This lecture follows a small designed binder against a TIGR01244 family sulfur transferase from Alteromonas.

Target sequence: MEPKKLSSSMTVSPQISASDVKKIKALGYTVIICNRPDNESEDQVNFDVIKKIANTEEIDAIYQPVIAGKISSTDITTFKSILEKASGPVFAYCRTGNRSETLWSQATSHENRG
Starting binder sequence: LKRLFKKLLKKYGFSKKAQKMLINAYDDYPETPNEKQVEKIVKEAKKFYKNKDKNMSDFEITQEIYQIFEKVIKQ

Every structure and every effect on binding described here is computed from models, not measured at the bench, so each should be read as a prediction.

Trial 1 makes two substitutions in the binder, Tyr29Asn and Phe69Ile. Tyr29 sits in a loop, where it only grazes the target's Arg95. Phe69 lies on the binder's helix 4 and has no lasting contact with the target. If we introduce Tyr29Asn and Phe69Ile together, what we will see is, by prediction, tighter binding. Both substitutions are carried forward, and the result becomes the parent sequence, our name for the best design so far. Asn29 still only grazes Arg95, and Ile69 still has no steady partner. The contacts therefore do not explain the gain, and because the two changes arrive together, we cannot say which one matters.

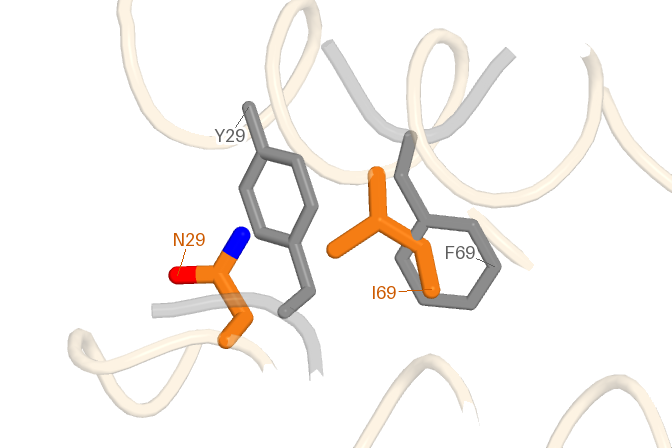
Close-up of Tyr29Asn and Phe69Ile, with old side chains gray, new ones orange and the target's residues blue; no target residue is close enough to be drawn. In every panel, a dashed line is a polar contact in that particular model; the discussion ignores those that don't recur across predictions.

Trial 2 turns to binder helix 2 with Asp28Asn. In the parent sequence, Asp28 rests against the target's Thr96 and forms a salt bridge with the target's Arg99. For binding to the target, Asp28Asn is predicted to be very harmful, and the parent sequence stays as it was. The model finds no reliable placement for the variant, so we have no new contacts to read. Asparagine is close to aspartate in size but carries no charge, so the likely reason is that it cannot replace the salt bridge to Arg99.

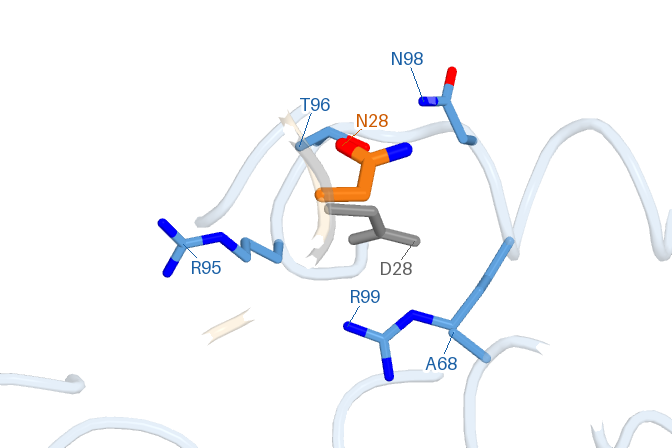
Close-up of Asp28Asn, the variant laid onto the earlier design's pose, with the target's Ala68, Arg95, Thr96, Asn98 and Arg99.

Trial 3 changes two residues on binder helix 4, Gln67Val and Glu70Trp. The side chain of Gln67 hydrogen-bonds to the backbone of the target's Gly69, while the binder's Glu70 makes only slight contact with the target's Lys70. Annotation for the binder: Gln67Val with Glu70Trp makes it bind the target worse, according to the models. The pair is dropped. The variant's pose is too uncertain to interpret. Valine cannot form the side-chain hydrogen bond that glutamine offers, and tryptophan lacks glutamate's negative charge. Either loss may contribute, but this trial cannot separate them.

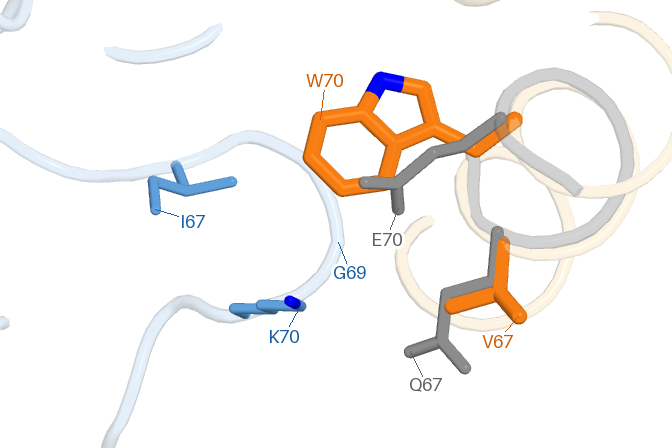
Close-up of Gln67Val and Glu70Trp, with the target's Ile67, Gly69 and Lys70.

Trial 4 is Phe59Tyr, also on binder helix 4. Phe59 lies against four target residues: Ile71, Ile76, Thr102 and Gln106. The Phe59Tyr variant is predicted to show much weaker binding than the parent sequence, which therefore remains in place. No dependable pose emerges for Tyr59. The two side chains differ by a single hydroxyl group, so a plausible reading is that this added polar group is poorly accommodated in a setting that includes two isoleucines.

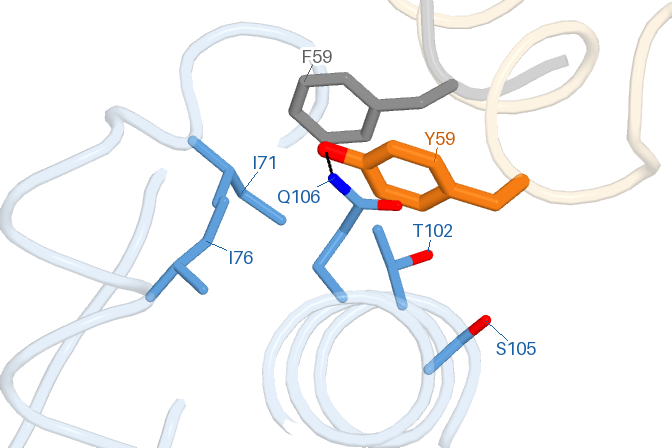
Close-up of Phe59Tyr, with the target's Ile71, Ile76, Thr102, Ser105 and Gln106.

Trial 5 is Thr62Glu, again on binder helix 4. Thr62 has no steady contact with the target. If we introduce Thr62Glu, what we will see is much tighter binding, as far as the models can predict. The substitution is kept, and the parent sequence now carries Glu62. The new side chain hydrogen-bonds to the target's Asn98 and Thr102 and also lies against Thr102. Elsewhere, the binder's Tyr66 gains a hydrogen bond to Asn98, while the backbone of the binder's Asn24 loses one to that same residue. The likely reason for the gain is that a longer, charged side chain reaches polar partners that threonine leaves unused.

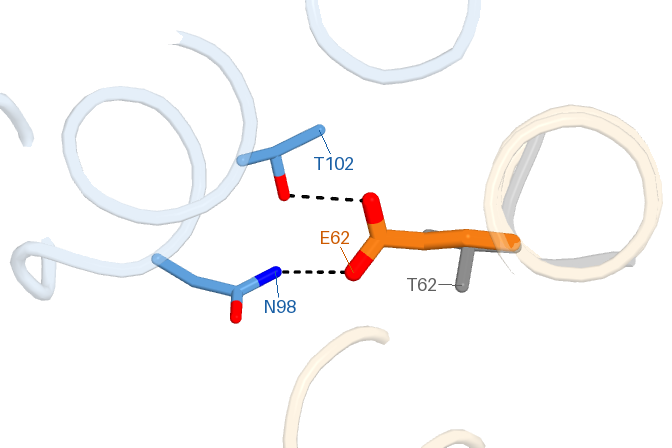
Close-up of Thr62Glu, with the target's Asn98 and Thr102.

Trial 6 is Tyr66Asp on binder helix 4. Tyr66 covers the target's Ala68 and Gly69 and hydrogen-bonds to Asn98. For binding to the target, Tyr66Asp is expected to be severely harmful, and it is set aside. The modelled position of Asp66 cannot be trusted, so its contacts stay unknown. Aspartate is much smaller than tyrosine and has no aromatic ring, which probably leaves Ala68 and Gly69 without their cover.

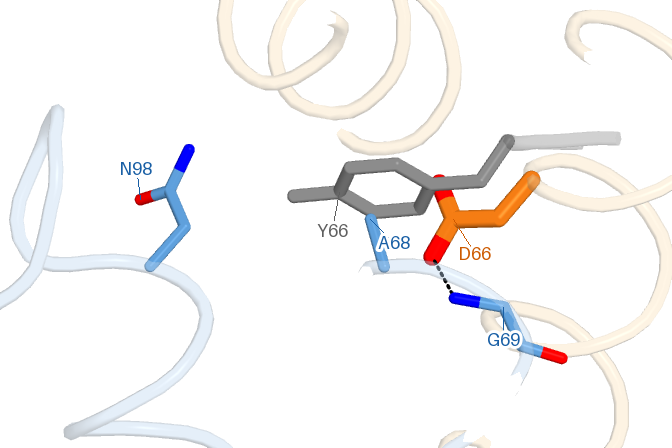
Close-up of Tyr66Asp, with the target's Ala68, Gly69 and Asn98.

Trial 7 moves to a binder loop with Pro30Asn. Pro30 sits against the target's Glu40. Annotation for the binder: Pro30Asn makes it bind the target about as well as before, by prediction. The parent sequence keeps its proline. Asn30 stays against Glu40 and adds a side-chain hydrogen bond to that residue's backbone, and the binder's Phe59 picks up contact with the target's Ile76. These additions bring no predicted gain. Perhaps a polar contact in this loop adds little to the interface as a whole.

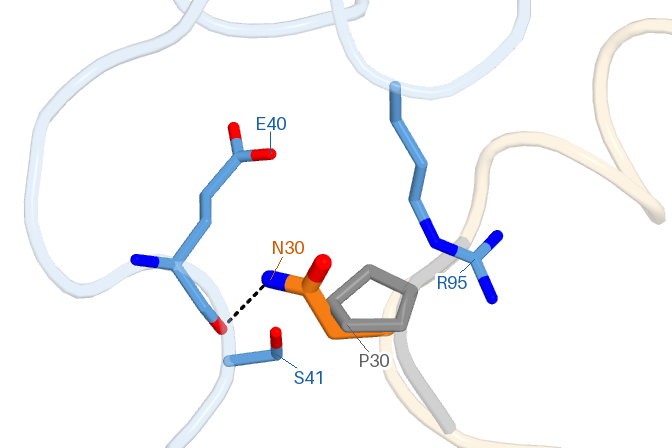
Close-up of Pro30Asn, with the target's Glu40, Ser41 and Arg95.

Trial 8 is Gln63Asn on binder helix 4. Gln63 lies against the target's Gly69, and its side chain hydrogen-bonds to the backbone of Lys70 and Ile71. The Gln63Asn variant is expected to show far weaker binding than the parent sequence, so glutamine stays. The models do not settle on a believable pose for Asn63. Asparagine has the same amide group on a shorter side chain, so the likely problem is reach.

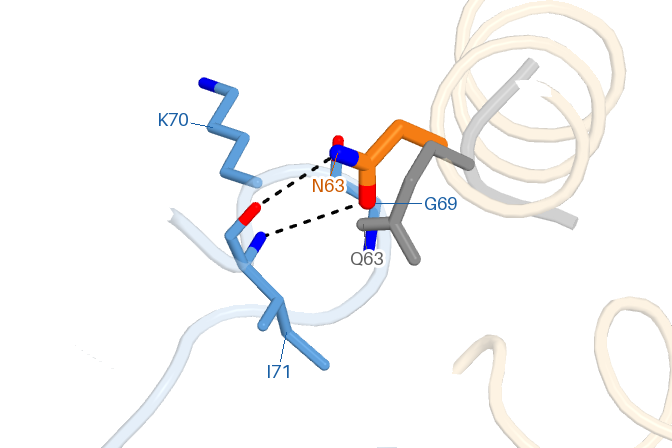
Close-up of Gln63Asn, with the target's Gly69, Lys70 and Ile71.

Trial 9 returns to position 62 with Glu62Asn. In the parent sequence, Glu62 hydrogen-bonds to the target's Asn98 and Thr102 and rests on Thr102. If we introduce Glu62Asn, what we will see is a predicted loosening of binding, and the change is not kept. Asn62 makes only faint contact with Asn98 and Thr102. The binder's Gln63 gains contact with the target's Ile71, which does not appear to make up the difference. Asparagine is both shorter than glutamate and uncharged, and either property could account for the loss.

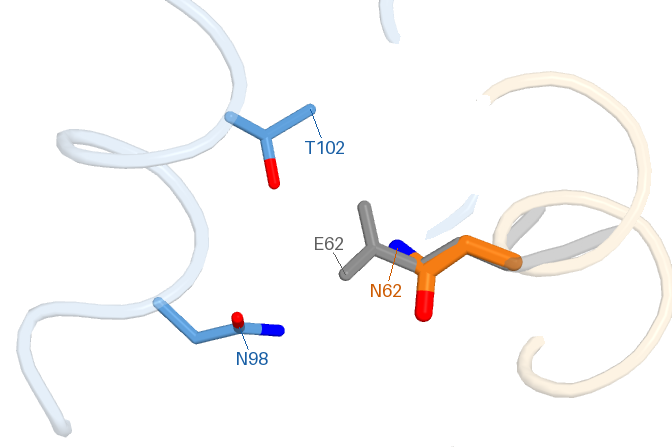
Close-up of Glu62Asn, with the target's Asn98 and Thr102.

Trial 10 revisits the loop with Pro30Ala. Pro30 still sits against the target's Glu40 in the parent sequence. For binding to the target, Pro30Ala is predicted to be inconsequential, and proline is retained. Ala30 touches Glu40, Ser41 and Arg95 only lightly. Since trimming this side chain changes so little, the contact between Pro30 and Glu40 probably contributes little.

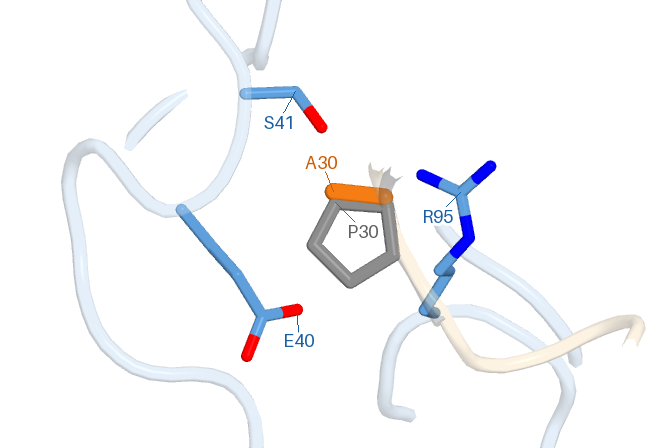
Close-up of Pro30Ala, with the target's Glu40, Ser41 and Arg95.

Trial 11 is Gln67Lys on binder helix 4. The side chain of Gln67 hydrogen-bonds to the backbone of the target's Gly69. Annotation for the binder: Gln67Lys is predicted to make it bind the target no differently. The parent sequence is unchanged. Lys67 merely brushes Gly69, and the hydrogen bond is gone. That single bond is therefore probably not essential, at least when the replacement is another long, polar side chain.

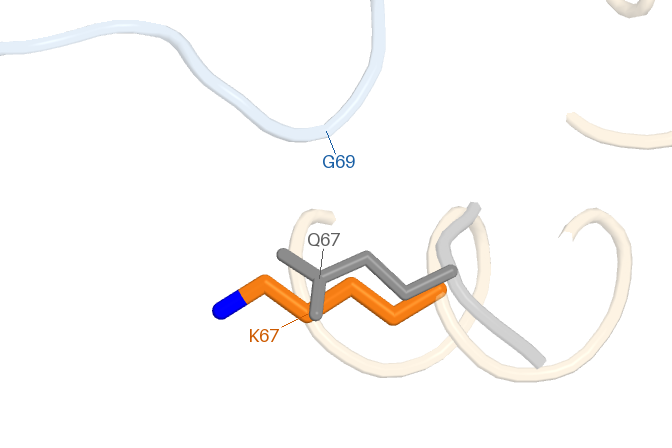
Close-up of Gln67Lys, with the target's Gly69.

Trial 12 is Asn24Ser on binder helix 2. Asn24 hydrogen-bonds to the target's Asn98 and lies against it. The Asn24Ser variant is predicted to show weaker binding than the parent sequence, and it is discarded. Ser24 has little more than glancing contact with Asn98, although the backbone of the binder's Asp28 gains a hydrogen bond to the target's Arg95. Serine is polar but smaller than asparagine, so it probably falls short of Asn98.

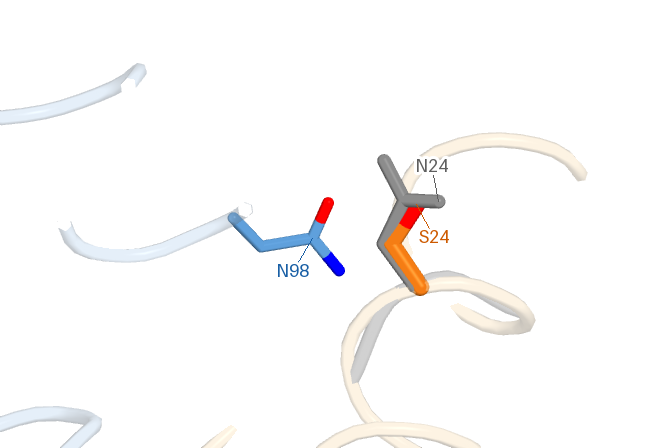
Close-up of Asn24Ser, with the target's Asn98.

Trial 13 combines Asn55Lys, in a binder loop, with Glu62Leu on helix 4. Asn55 has no steady contact with the target, while Glu62 hydrogen-bonds to Asn98 and Thr102 and rests on Thr102. If we introduce Asn55Lys and Glu62Leu together, what we will see is much looser binding, again by prediction. Neither change is kept. Lys55 still finds no steady partner, and Leu62 grazes only Thr102. The binder's Tyr66 loses its hydrogen bond to Asn98. In exchange, the backbone of Asn24 gains a hydrogen bond to Asn98, and Asp28 gains one to Thr96 along with closer contact with Arg99. Leucine cannot hydrogen-bond through its side chain, which may explain much of the drop, but the pairing leaves the share of each substitution open.

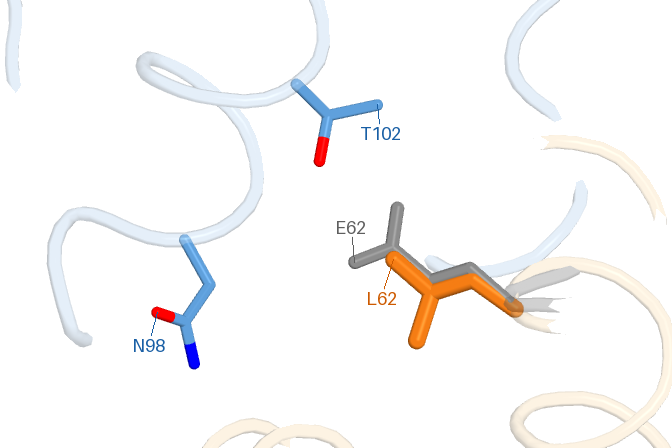
Close-up of Glu62Leu, with the target's Asn98 and Thr102.

Trial 14 pairs Lys17Arg with Asn24Gln, both on binder helix 2. Lys17 has no steady contact with the target. Asn24 hydrogen-bonds to the target's Asn98 and lies against it. For binding to the target, Lys17Arg with Asn24Gln is predicted to be harmful, and the parent sequence stands. Arg17 remains without a steady contact. Gln24 still lies against Asn98 but no longer hydrogen-bonds to it. The longer side chain may fit less well there, though the trial does not isolate it from the change at position 17.

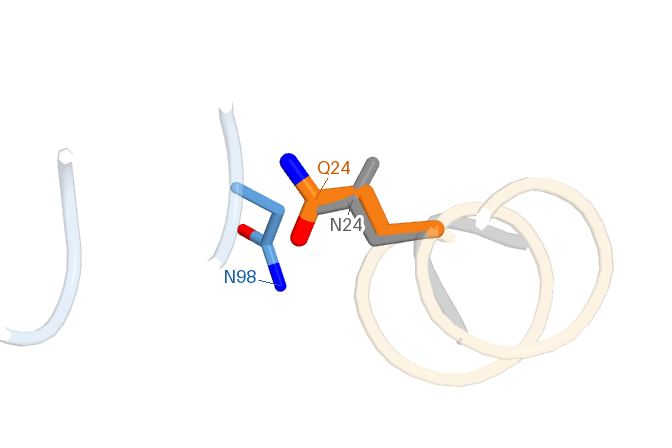
Close-up of Asn24Gln, with the target's Asn98.

Trial 15 is Gln37Gly on binder helix 3. Gln37 has no steady contact with the target. Annotation for the binder: Gln37Gly makes it bind the target better, according to the models. The substitution is carried forward, and the parent sequence now has Gly37. The glycine touches nothing on the target either. Elsewhere, the backbone of Asp28 gains a hydrogen bond to the target's Arg95, and Phe59 gains contact with Ile76. Nothing in the contacts shows how a change at position 37 would produce these gains, so the cause remains open.

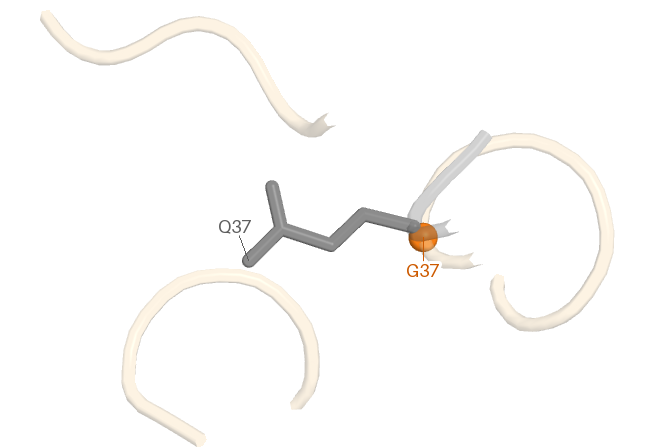
Close-up of Gln37Gly; no target residue is close enough to be drawn.

Trial 16 is Pro30Phe, in the same binder loop as before. In the current parent sequence, Pro30 makes only light contact with the target's Glu40, Ser41 and Arg95. The Pro30Phe variant is expected to show far weaker binding than the parent sequence, so proline stays. Phe30 does settle against Arg95, but the backbone of Asp28 loses its hydrogen bond to that same arginine. The likely reason is size: a bulky ring may disturb neighbouring contacts that smaller residues leave alone.

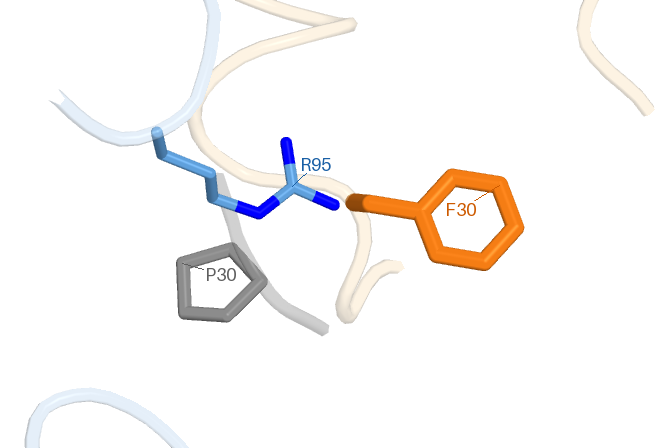
Close-up of Pro30Phe, the old binder laid onto the new pose, with the target's Arg95.

Trial 17 is Thr32Lys, in a binder loop. Thr32 has no steady contact with the target. If we introduce Thr32Lys, what we will see is steady binding, at least by prediction, and the parent sequence keeps threonine. Lys32 comes close to the target's Arg95, and both side chains are positively charged. Any repulsion between them is probably too weak here to matter much.

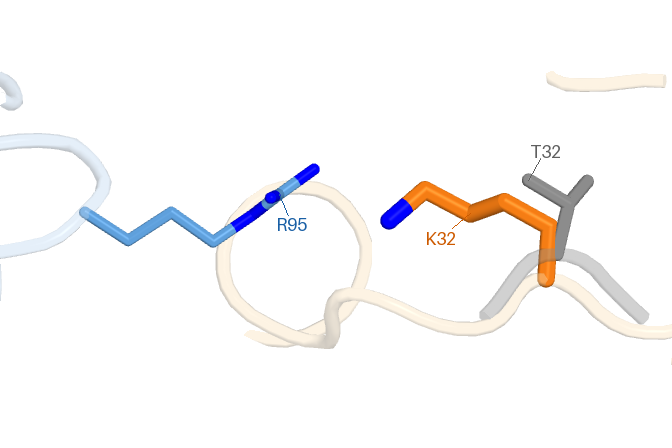
Close-up of Thr32Lys, with the target's Arg95.

Trial 18 is Glu62Gln on binder helix 4. Glu62 hydrogen-bonds to the target's Asn98 and Thr102 and rests on Thr102. For binding to the target, Glu62Gln is expected to be harmful, and it is not adopted. Gln62 keeps both its hydrogen bond to Thr102 and its contact there, but the hydrogen bond to Asn98 is gone. Glutamine is about as long as glutamate, so the missing negative charge is the likelier reason.

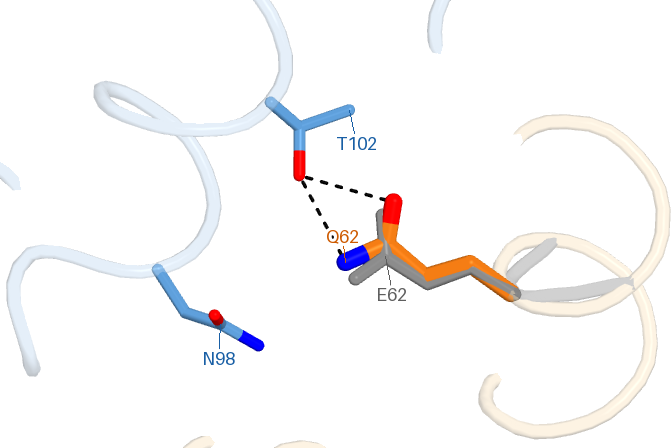
Close-up of Glu62Gln, with the target's Asn98 and Thr102.

The overall best design is thus the parent sequence that emerges from trial 15. It carries Tyr29Asn, Phe69Ile, Thr62Glu and Gln37Gly, and it is predicted to bind far better than the starting binder.

Final binder sequence: LKRLFKKLLKKYGFSKKAQKMLINAYDDNPETPNEKGVEKIVKEAKKFYKNKDKNMSDFEIEQEIYQIIEKVIKQ

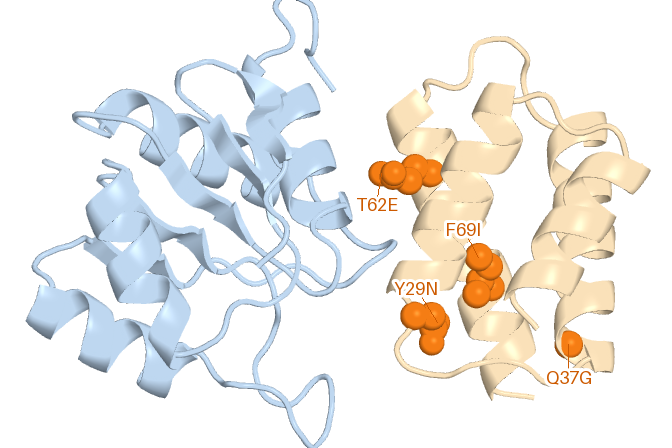
The whole final complex, with the target pale blue, the binder pale orange, and the side chains that differ from the start shown as orange spheres.

What does this target want from a binder? The predictions favor two binder helices, 2 and 4, that carry the interface with quite specific side chains. On helix 2, position 28 favors a negative charge facing the target's Arg99, since the neutral look-alike asparagine is predicted to fare far worse. Position 24 favors asparagine beside Asn98: serine is predicted to be worse, and so is glutamine, though only in company with Lys17Arg.

On helix 4, position 59 favors a purely apolar aromatic ring against Ile71 and Ile76, and even one added hydroxyl is predicted to cost a great deal. Position 63 favors the full length of glutamine, which reaches the backbone around Gly69, Lys70 and Ile71. Position 66 favors tyrosine over Ala68 and Gly69, and a small, charged aspartate is best avoided there. Position 62 favors glutamate, which serves Asn98 and Thr102 together. Threonine, asparagine and glutamine are all predicted to fall behind it, and so is leucine, though that was tried only alongside Asn55Lys.

Other positions look more forgiving in the models. Position 67 accepts glutamine or lysine about equally; valine was tried only together with Glu70Trp, so its own effect is unknown. Position 30 tolerates proline, asparagine or alanine, but a bulky phenylalanine is best avoided. Position 32 accepts lysine despite the nearby Arg95. Finally, the predicted gains from Gln37Gly and from the pair Tyr29Asn and Phe69Ile come without contacts that explain them, so they are better taken as results for this particular binder than as general rules about the target.